# Tuning a minibinder against an actinomycete secreted protein

The target, a secreted protein from Actinomycetes or possibly one domain of it: MTQLKFDAKVSASAQEALEAHVRPMYDQPGSRRMAIIEFAAIERVEPAPGTEKEPSVRVRIVGLELPNQEQEGAVREAQRFLHLQRTARGTFDDDGQLELSESTLRLTGGMLAYLETARLRAGLAHWRDYAHRLVHGPDLTITEVRHEMQALAEGLTAILNTAHDHPDGDDG

The starting 70-residue minibinder: PEIIEERRVPSLVATIYRYGPNLPLLLVVRDPDGNVLRAILQLFDDPAENERKMRRTHRRVLREFGVDPD

The predicted pose of the binder on its target:
């Protein structure tokens, strides 16, 4: 098996990009940062035939950029999609499609955020249409109207409460 | 991401998302309460083929839920 070795040196450009982040990482053990990295293969070793030594390649970081706070979510989302693409490749059907479980979908935080927005929109549309039907439907007694208004208020409250409980941890 | 197709009926919402020029397409079907009923990822072809296959799957899935795809 060909071995991968990382060079201890990085390019000057990569070093400059990292400079401002070194002290904060030192001060905050366990902190994590996202980066987009380019490697260059700088050295290859082919052992003599018949030895037990394995071939190796050494790579150097030649490009590195860190997203700012506004960009970090998009970079994490791209990482999650590339990871899913790589790890699920053997399970795709003949059309290149894969069914995802809800738990797998949730782990992709960017898709979860879009799913949550779509859920909120669907809930609002449902209760807007409910109210529209009440206005344009048969006449109701005052008691019936109050009952329907309570149901509407409870439905909207449920939507708002679920929106408050968003996880924000490692997905972005 | 971009919504490239969405069908909304009282019983469900079926949406195709595109996450970028070379990223996968995702079909999500949700009930009115927001629960995910189906999630289908499309990979491994060129963008036009991916879109055609996912639009075909969108129609098939709508029929499976008893929804007229047209």
């Amino acid at each position: 098996m060909t071995q991968l070795k990382f060079d201890a040196k990085v390019s000057a450009s990569a070093q400059e990009a990292l400079e401002a982040h070194v002290r904060p990482m030192y001060d905050q053990p366990g902190s994590r940062r996202m980066a987009i990295i380019e490697f260059a293969a700088i050295e290859r070793v082919e052992p003599a035939p018949g030895t037990e030594k394995e071939p190796s390649v050494r790579v150097r970081i030649v490009g590195l950029e860190l997203p700012n706070q506004e960009q970090e979510g998009a970079v994490r989302e791209a990482q999650r999609f590339l990871h899913l693409q790589r790890t699920a490749r053997g399970t795709f059907d003949d059309d290149g499609q894969l069914e995802l479980s809800e738990s797998t979908l949730r782990l992709t935080g960017g898709m979860l955020a879009y799913l949550e927005t779509a859920r909120l929109r669907a809930g609002l549309a449902h209760w807007r249409d409910y109210a529209h039907r009440l206005v344009h439907g048969p006449d109701l007694t005052i008691t019936e109207v109050r009952h329907e208004m309570q149901a509407l208020a409870e439905g909207l409250t449920a939507i708002l409460n679920t929106a408050h409980d968003h996880p924000d941890g490692d997905d972005g | 991401p971009e919504i490239i197709e969405e069908r909304r009926v009282p019983s469900l919402v079926a949406t195709i998302y595109r996450y970028g020029p070379n990223l996968p397409l995702l079909l999500v079907v949700r009930d009115p309460d927001g629960n995910v009923l189906r999630a289908i990822l499309q990979l491994f072809d060129d963008p036009a083929e991916n879109e055609r296959k996912m639009r075909r799957t969108h129609r098939r899935v709508l029929r499976e839920f008893g929804v007229d795809p047209d």

In the starting model, the binder's fourth strand pairs with the target's strand, binder A39, L41 and L43 making backbone hydrogen bonds to target L100, L98 and G96. The binder's helix meets target D95 and Q97, while its loops reach F81, F92 and L105. Throughout, residues numbered up to 70 are the binder's, and higher numbers are the target's.

None of these binders has been made or assayed, so every structure and outcome is a prediction. Each candidate is built on, and compared with, the current lead, initially the starting design.

## 1. P24W/L43T

P24W/L43T is a poorer predicted binder, with no reliable placement on the target. In the lead, loop residue P24 rests against target F81 and strand residue L43 against F92. Tryptophan may be too bulky, or threonine too short; the pair cannot tell us which.

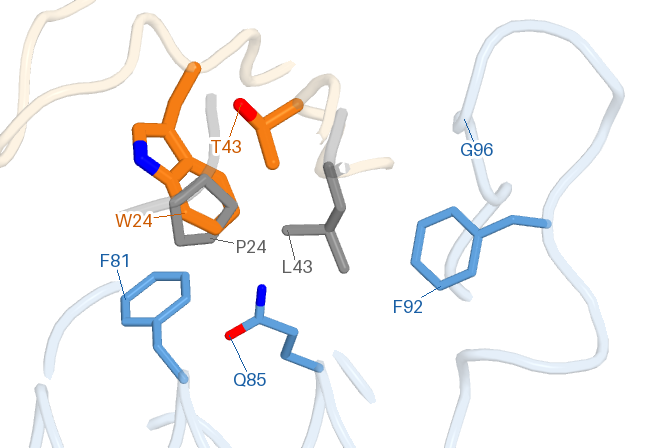
P24W/L43T laid onto the earlier pose near target F81 and F92, with old side chains gray, new ones orange and target residues blue. These views use one predicted model apiece and draw its polar contacts as dashes; the description keeps to bonds found in a majority of the models.

## 2. V36F

V36F scores about level with the lead and is not kept. The loop valine touches target E102 and L105, and phenylalanine adds S101. Elsewhere, binder E2 reaches H164 while F44 leaves F92. The ring seems to fit without adding much.

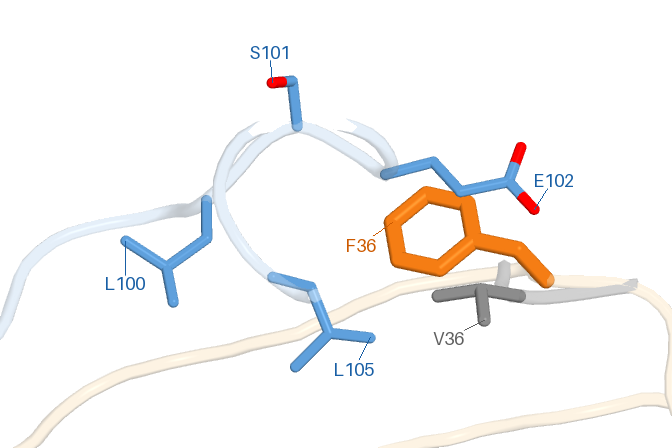
V36F beside target S101, E102 and L105, with the old binder laid onto the new pose.

## 3. Y19F/L41M

Y19F/L41M outperforms in silico and becomes the current lead. Loop residue Y19 had no steady contact, whereas F19 nestles among target E77, F81, Y114 and L115. M41 keeps leucine's backbone bond and L100 contact while reaching F81, Q85 and F92. Shedding a hydroxyl and gaining a flexible chain could both suit this largely nonpolar surface.

The pose also shifts: binder P1 meets target A118, I3 and E6 engage R119, and L26 and F44 let go of L105 and Q85, respectively.

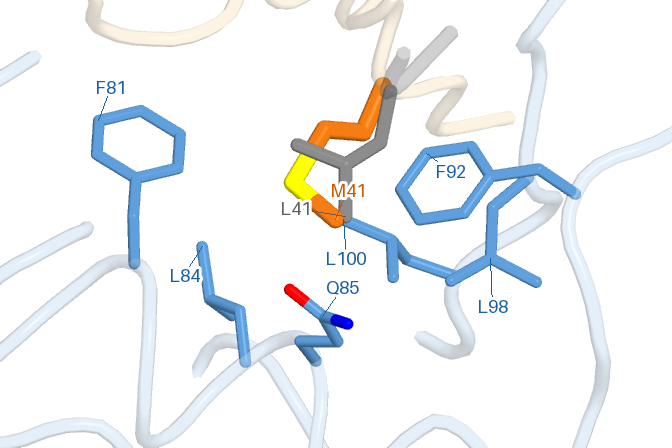
L41M among target F81, L84, Q85, F92, L98 and L100.

## 4. L23M/M41N

The calculation disfavors L23M/M41N and finds no convincing pose. Loop residue L23 lay against target E77 and A78. A short, polar asparagine in methionine's greasy surroundings is the likelier problem, though neither swap is isolated.

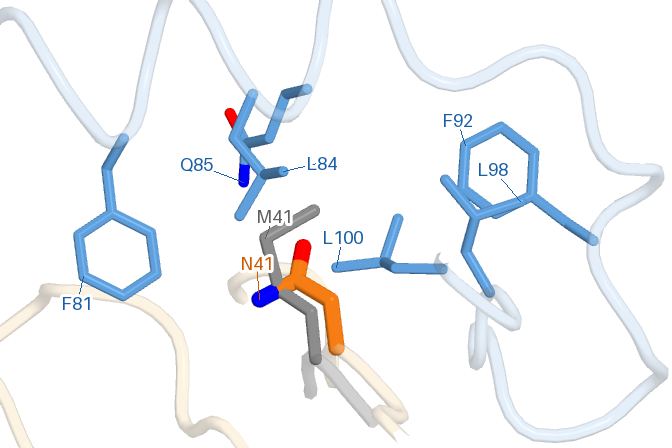
M41N with target F81, Q85, F92 and L100.

## 5. Y17N

Y17N underperforms in silico, and its docking becomes uncertain. On the second strand, Y17 lay across target L115 and R119. Asparagine probably lacks the broad surface needed to cover a leucine and an arginine's long side chain.

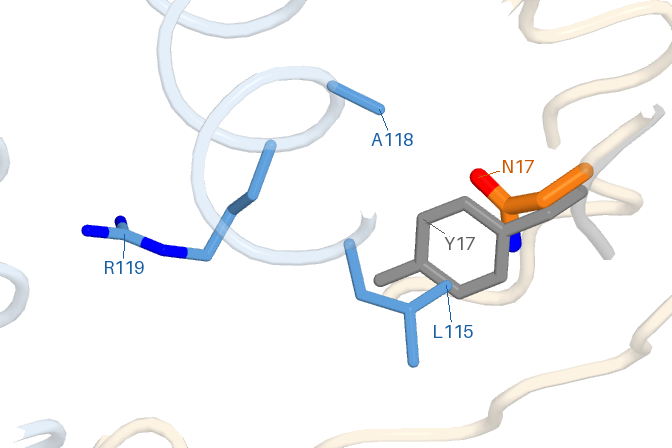
Y17N near target L115, A118 and R119.

## 6. K53R

The predicted effect of K53R is positive, and it is carried forward. Like lysine, this helix arginine leans on target D95 and hydrogen-bonds to its backbone, while binder R56 loses its salt bridge to D95. The contacts do not explain the gain.

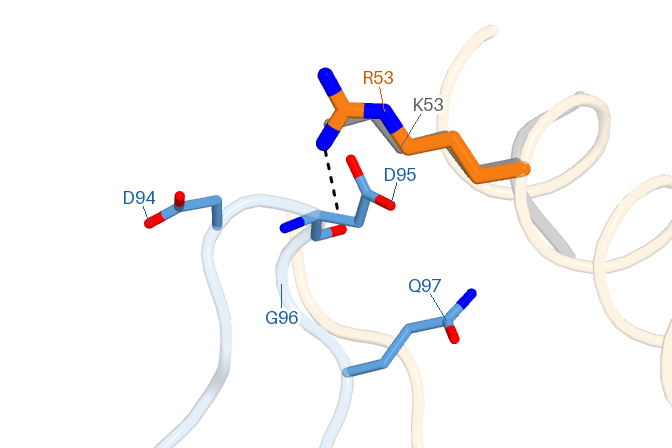
K53R beside target D94, D95, G96 and Q97.

## 7. M41Y/L43Y

M41Y/L43Y scores far below the current lead, with no dependable pose. Both positions pair with the target's strand and point toward F92. Two rigid, hydroxyl-tipped rings may crowd the space that methionine and leucine filled.

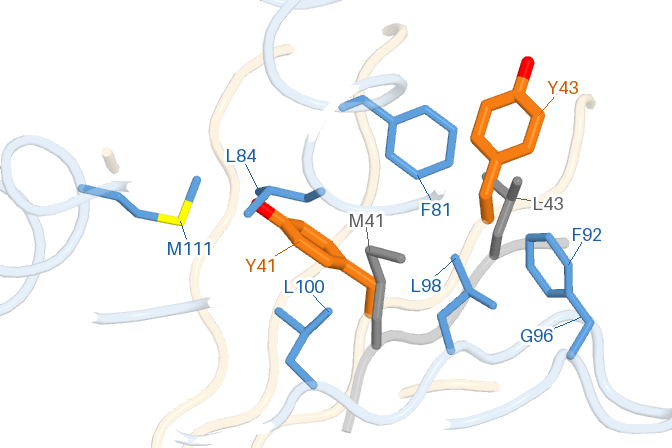
M41Y/L43Y around target F81, F92, G96 and L98.

## 8. P24L

P24L is a much poorer predicted binder, and the model cannot place it confidently. Leucine could in principle cover target F81 as proline did, so hydrophobicity alone seems insufficient. Proline's compactness, or its restraint on the loop, may be what counts.

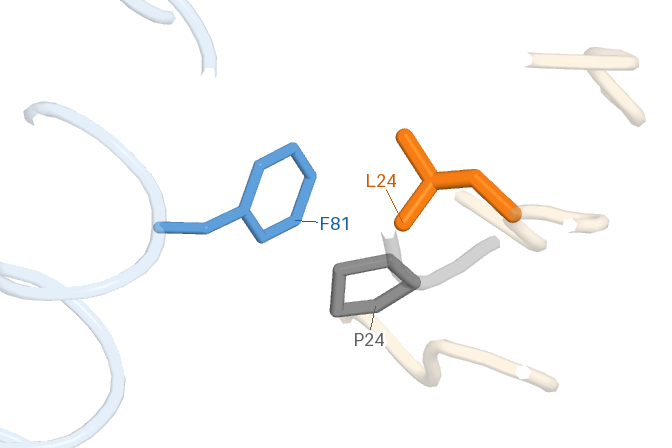
P24L laid onto the earlier pose beside target F81.

## 9. P1G/Y17F

For P1G/Y17F the predicted effect is strongly negative, and no clear pose emerges. The N-terminal proline touched target Y114 and A118, and glycine has no side chain to offer them. F17 retains the ring that covered L115 and R119, but its own effect cannot be separated here.

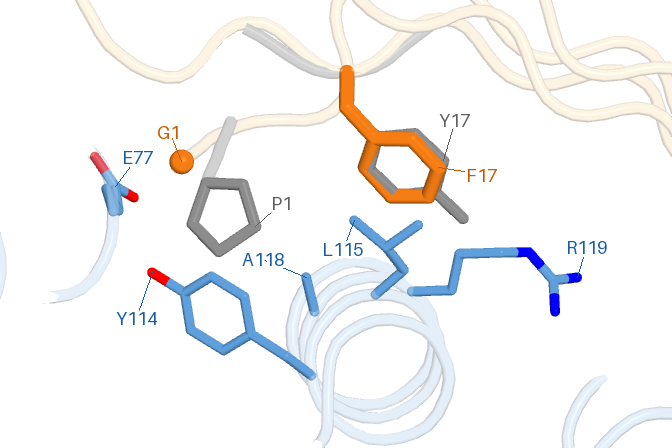
P1G/Y17F laid onto the earlier pose near target Y114, L115, A118 and R119.

## 10. R30Q

R30Q is favored by the calculation and takes the lead. On the third strand, R30 formed a salt bridge with target E116 but sat close to the like-charged R106. Neutral glutamine hydrogen-bonds to R119 instead, and relief of repulsion plausibly outweighs the lost bridge. Binder Y17 also gains a hydrogen bond to R119, and V36's backbone one to E102, while E6 loses its salt bridge.

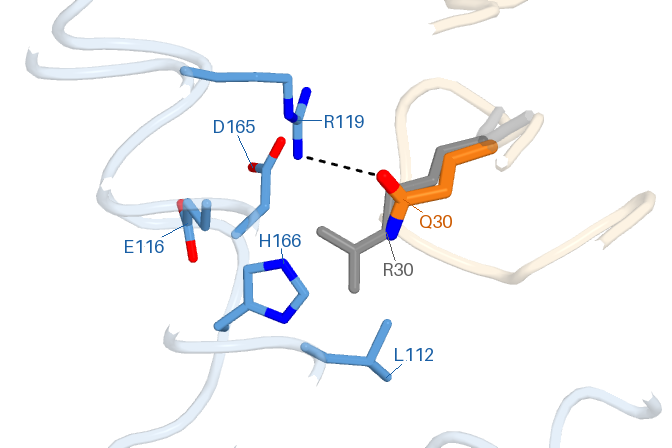
R30Q with target L112, E116 and R119.

## 11. P24V/R38Y/L43K

P24V/R38Y/L43K underperforms badly in silico. V24 still touches target F81, and K43 keeps both F92 and the strand pairing. Y38 lies against E99 but cannot make arginine's salt bridge. Binder L23 also slips off E77 and F81, and V36 loses its bond to E102, although F19 gains M111. The lost charge pair, a looser loop or a charge beside F92 could each contribute.

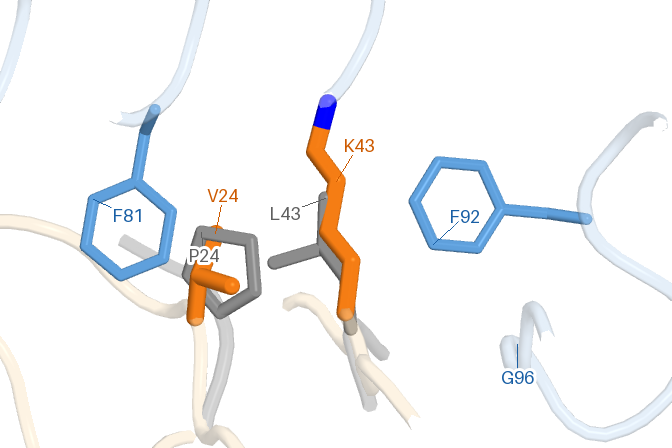
P24V and L43K with target F81, F92 and G96.

## 12. V13L/F19V

The calculation strongly disfavors V13L/F19V, leaving its binding mode unresolved. Strand residue V13 only grazed target R119, whereas F19 spanned E77, F81, Y114 and L115. Losing that ring is the more natural suspect, though V13L may share the cost.

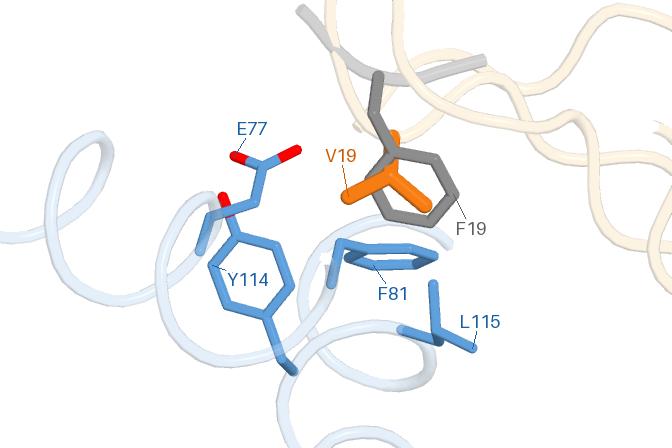
F19V among target E77, F81, Y114 and L115.

## 13. R38P/I40V

R38P/I40V is a far poorer predicted binder, without a trustworthy pose. Proline removes the salt bridge to target E99 and, lacking a backbone NH, probably distorts the pairing strand. Valine also trims the side chain that rested on Q97.

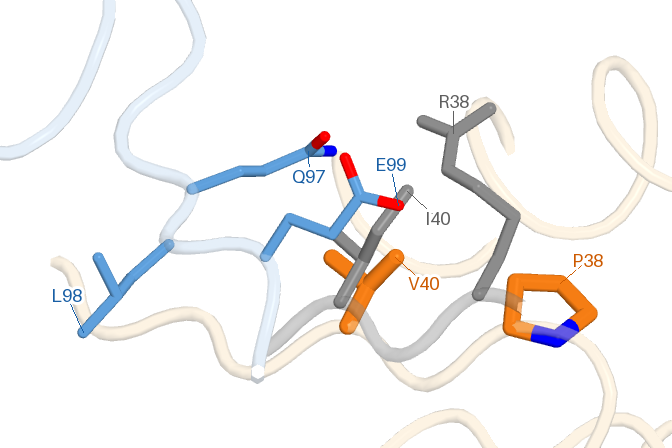
R38P/I40V along target Q97, L98 and E99.

## 14. G20N/L26W/G34N

G20N/L26W/G34N scores well below the lead and finds no settled position. Loop glycines G20 and G34 made backbone hydrogen bonds to target E77 and R106, respectively, perhaps in geometries that a side chain disturbs. L26 only brushed L100 and L115, yet tryptophan may overfill that gap.

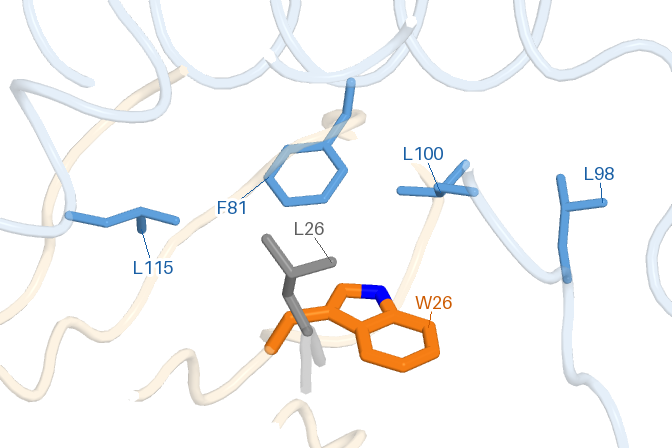
L26W laid onto the earlier pose near target F81, L98, L100 and L115.

## 15. P1V/Y17F

P1V/Y17F is a better predicted binder and becomes the current lead. V1 preserves proline's contacts with target Y114 and A118. F17 gives up tyrosine's hydrogen bond to R119 but still covers it and L115, and adds A118. Binder E6, V13 and T15 now engage R119 through a salt bridge, packing and a hydrogen bond, respectively.

Since candidate 9 also carried Y17F, glycine at position 1 looks like the liability there, although R30Q has entered the background since.

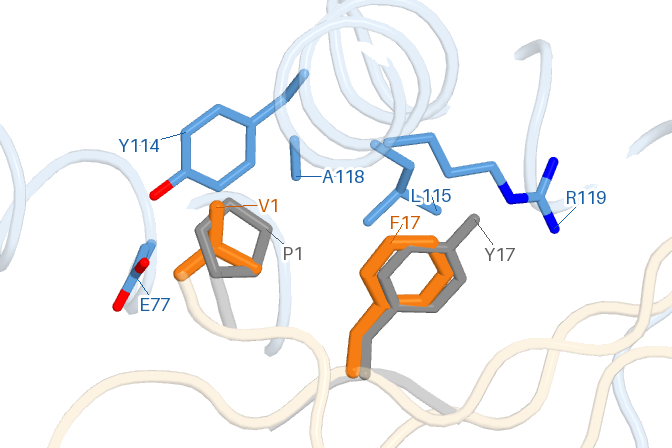
P1V/Y17F with target Y114, L115, A118 and R119.

## 16. D33P

The predicted effect of D33P is sharply negative. The loop aspartate had no steady target contact, and proline merely skims D165. Binder V36 loses its backbone bond to E102, while F19 gains M111. These small changes hardly explain the drop, though proline may distort the loop that carries G34 and V36.

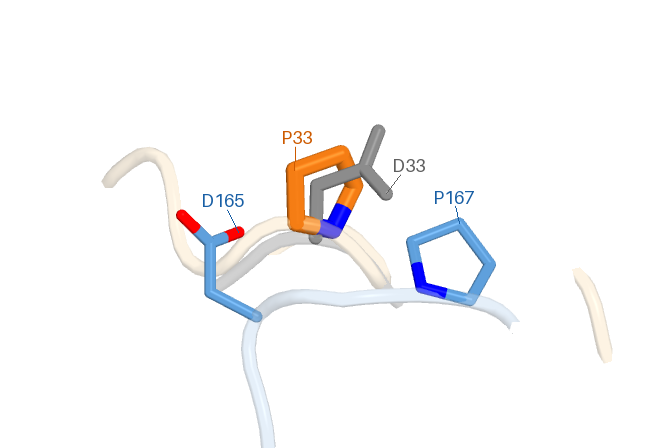
D33P near target D165 and P167.

## 17. E6Q/L26A/R60K

E6Q/L26A/R60K is heavily disfavored by the calculation, and its pose is uncertain. Glutamine removes the first strand's salt bridge to target R119. Alanine withdraws L26 from light contact with L100, L105 and L115, possibly leaving a cavity. R60, in the helix, only grazed Q97. No single swap can be blamed.

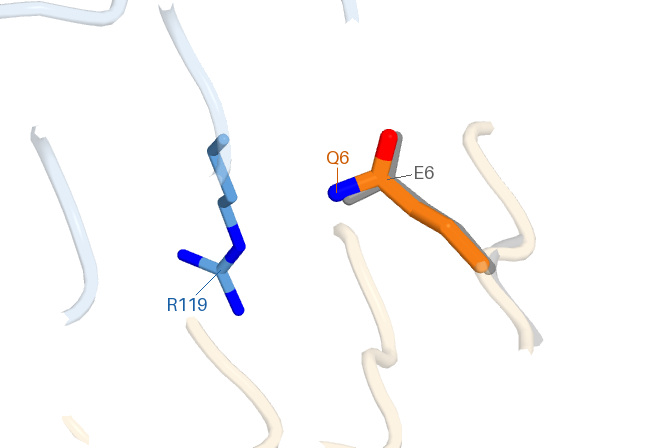
E6Q laid onto the earlier pose beside target R119.

## 18. A14S/N50Q/R60P

A14S/N50Q/R60P scores above the current lead and is kept. Strand position 14 and helix position 50 have no steady target contact before or after, and P60 gives up arginine's faint touch on Q97. The gains lie elsewhere: binder R8 meets target I159, V13 meets T162, and T15 settles against R119. A subtle reseating is possible, but the swapped residues' contacts do not account for the result, especially as proline usually disrupts helices.

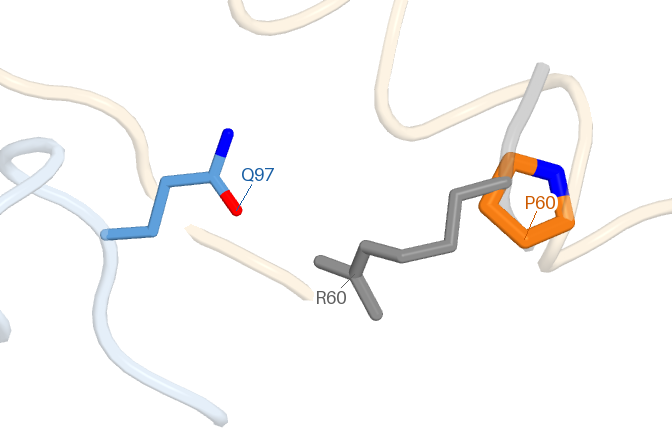
R60P near target Q97.

## What this target wants from a binder

Candidate 18 is the best overall, and a far better predicted binder than the start. It carries P1V/A14S/Y17F/Y19F/R30Q/L41M/N50Q/K53R/R60P.

Its sequence: VEIIEERRVPSLVSTIFRFGPNLPLLLVVQDPDGNVLRAIMQLFDDPAEQERRMRRTHRPVLREFGVDPD

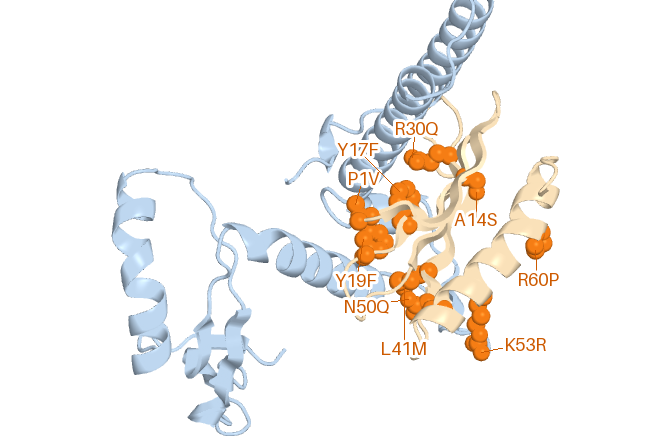
The final complex, with the target pale blue, the binder pale orange and side chains that differ from the start as orange spheres.

The predictions favor an intact strand pairing, binder 39, 41 and 43 against target L100, L98 and G96. Around it, they favor R38 opposite target E99, Q42 and T57 hydrogen-bonding to Q97, and arginine at 53 beside D95.

The nonpolar surface around target F81, F92 and L115 appears to want a close fit: flexible methionine at binder 41, leucine at 23, 26 and 43, proline at 24, and phenylalanine at 17 and 19. Position 1 seems to need a small nonpolar side chain against Y114 and A118. Target R119 is a second hub, met by the binder's acidic E6, polar T15 and Q30, and the ring of F17.

The calculations argue against a positive charge at binder 30, a small polar residue at 17, proline at 33 and replacing P24. With less certainty, because these swaps came in groups, they also discourage shrinking F19, putting asparagine or tyrosine at 41, removing the charges at 6 and 38, and replacing the loop glycines at 20 and 34.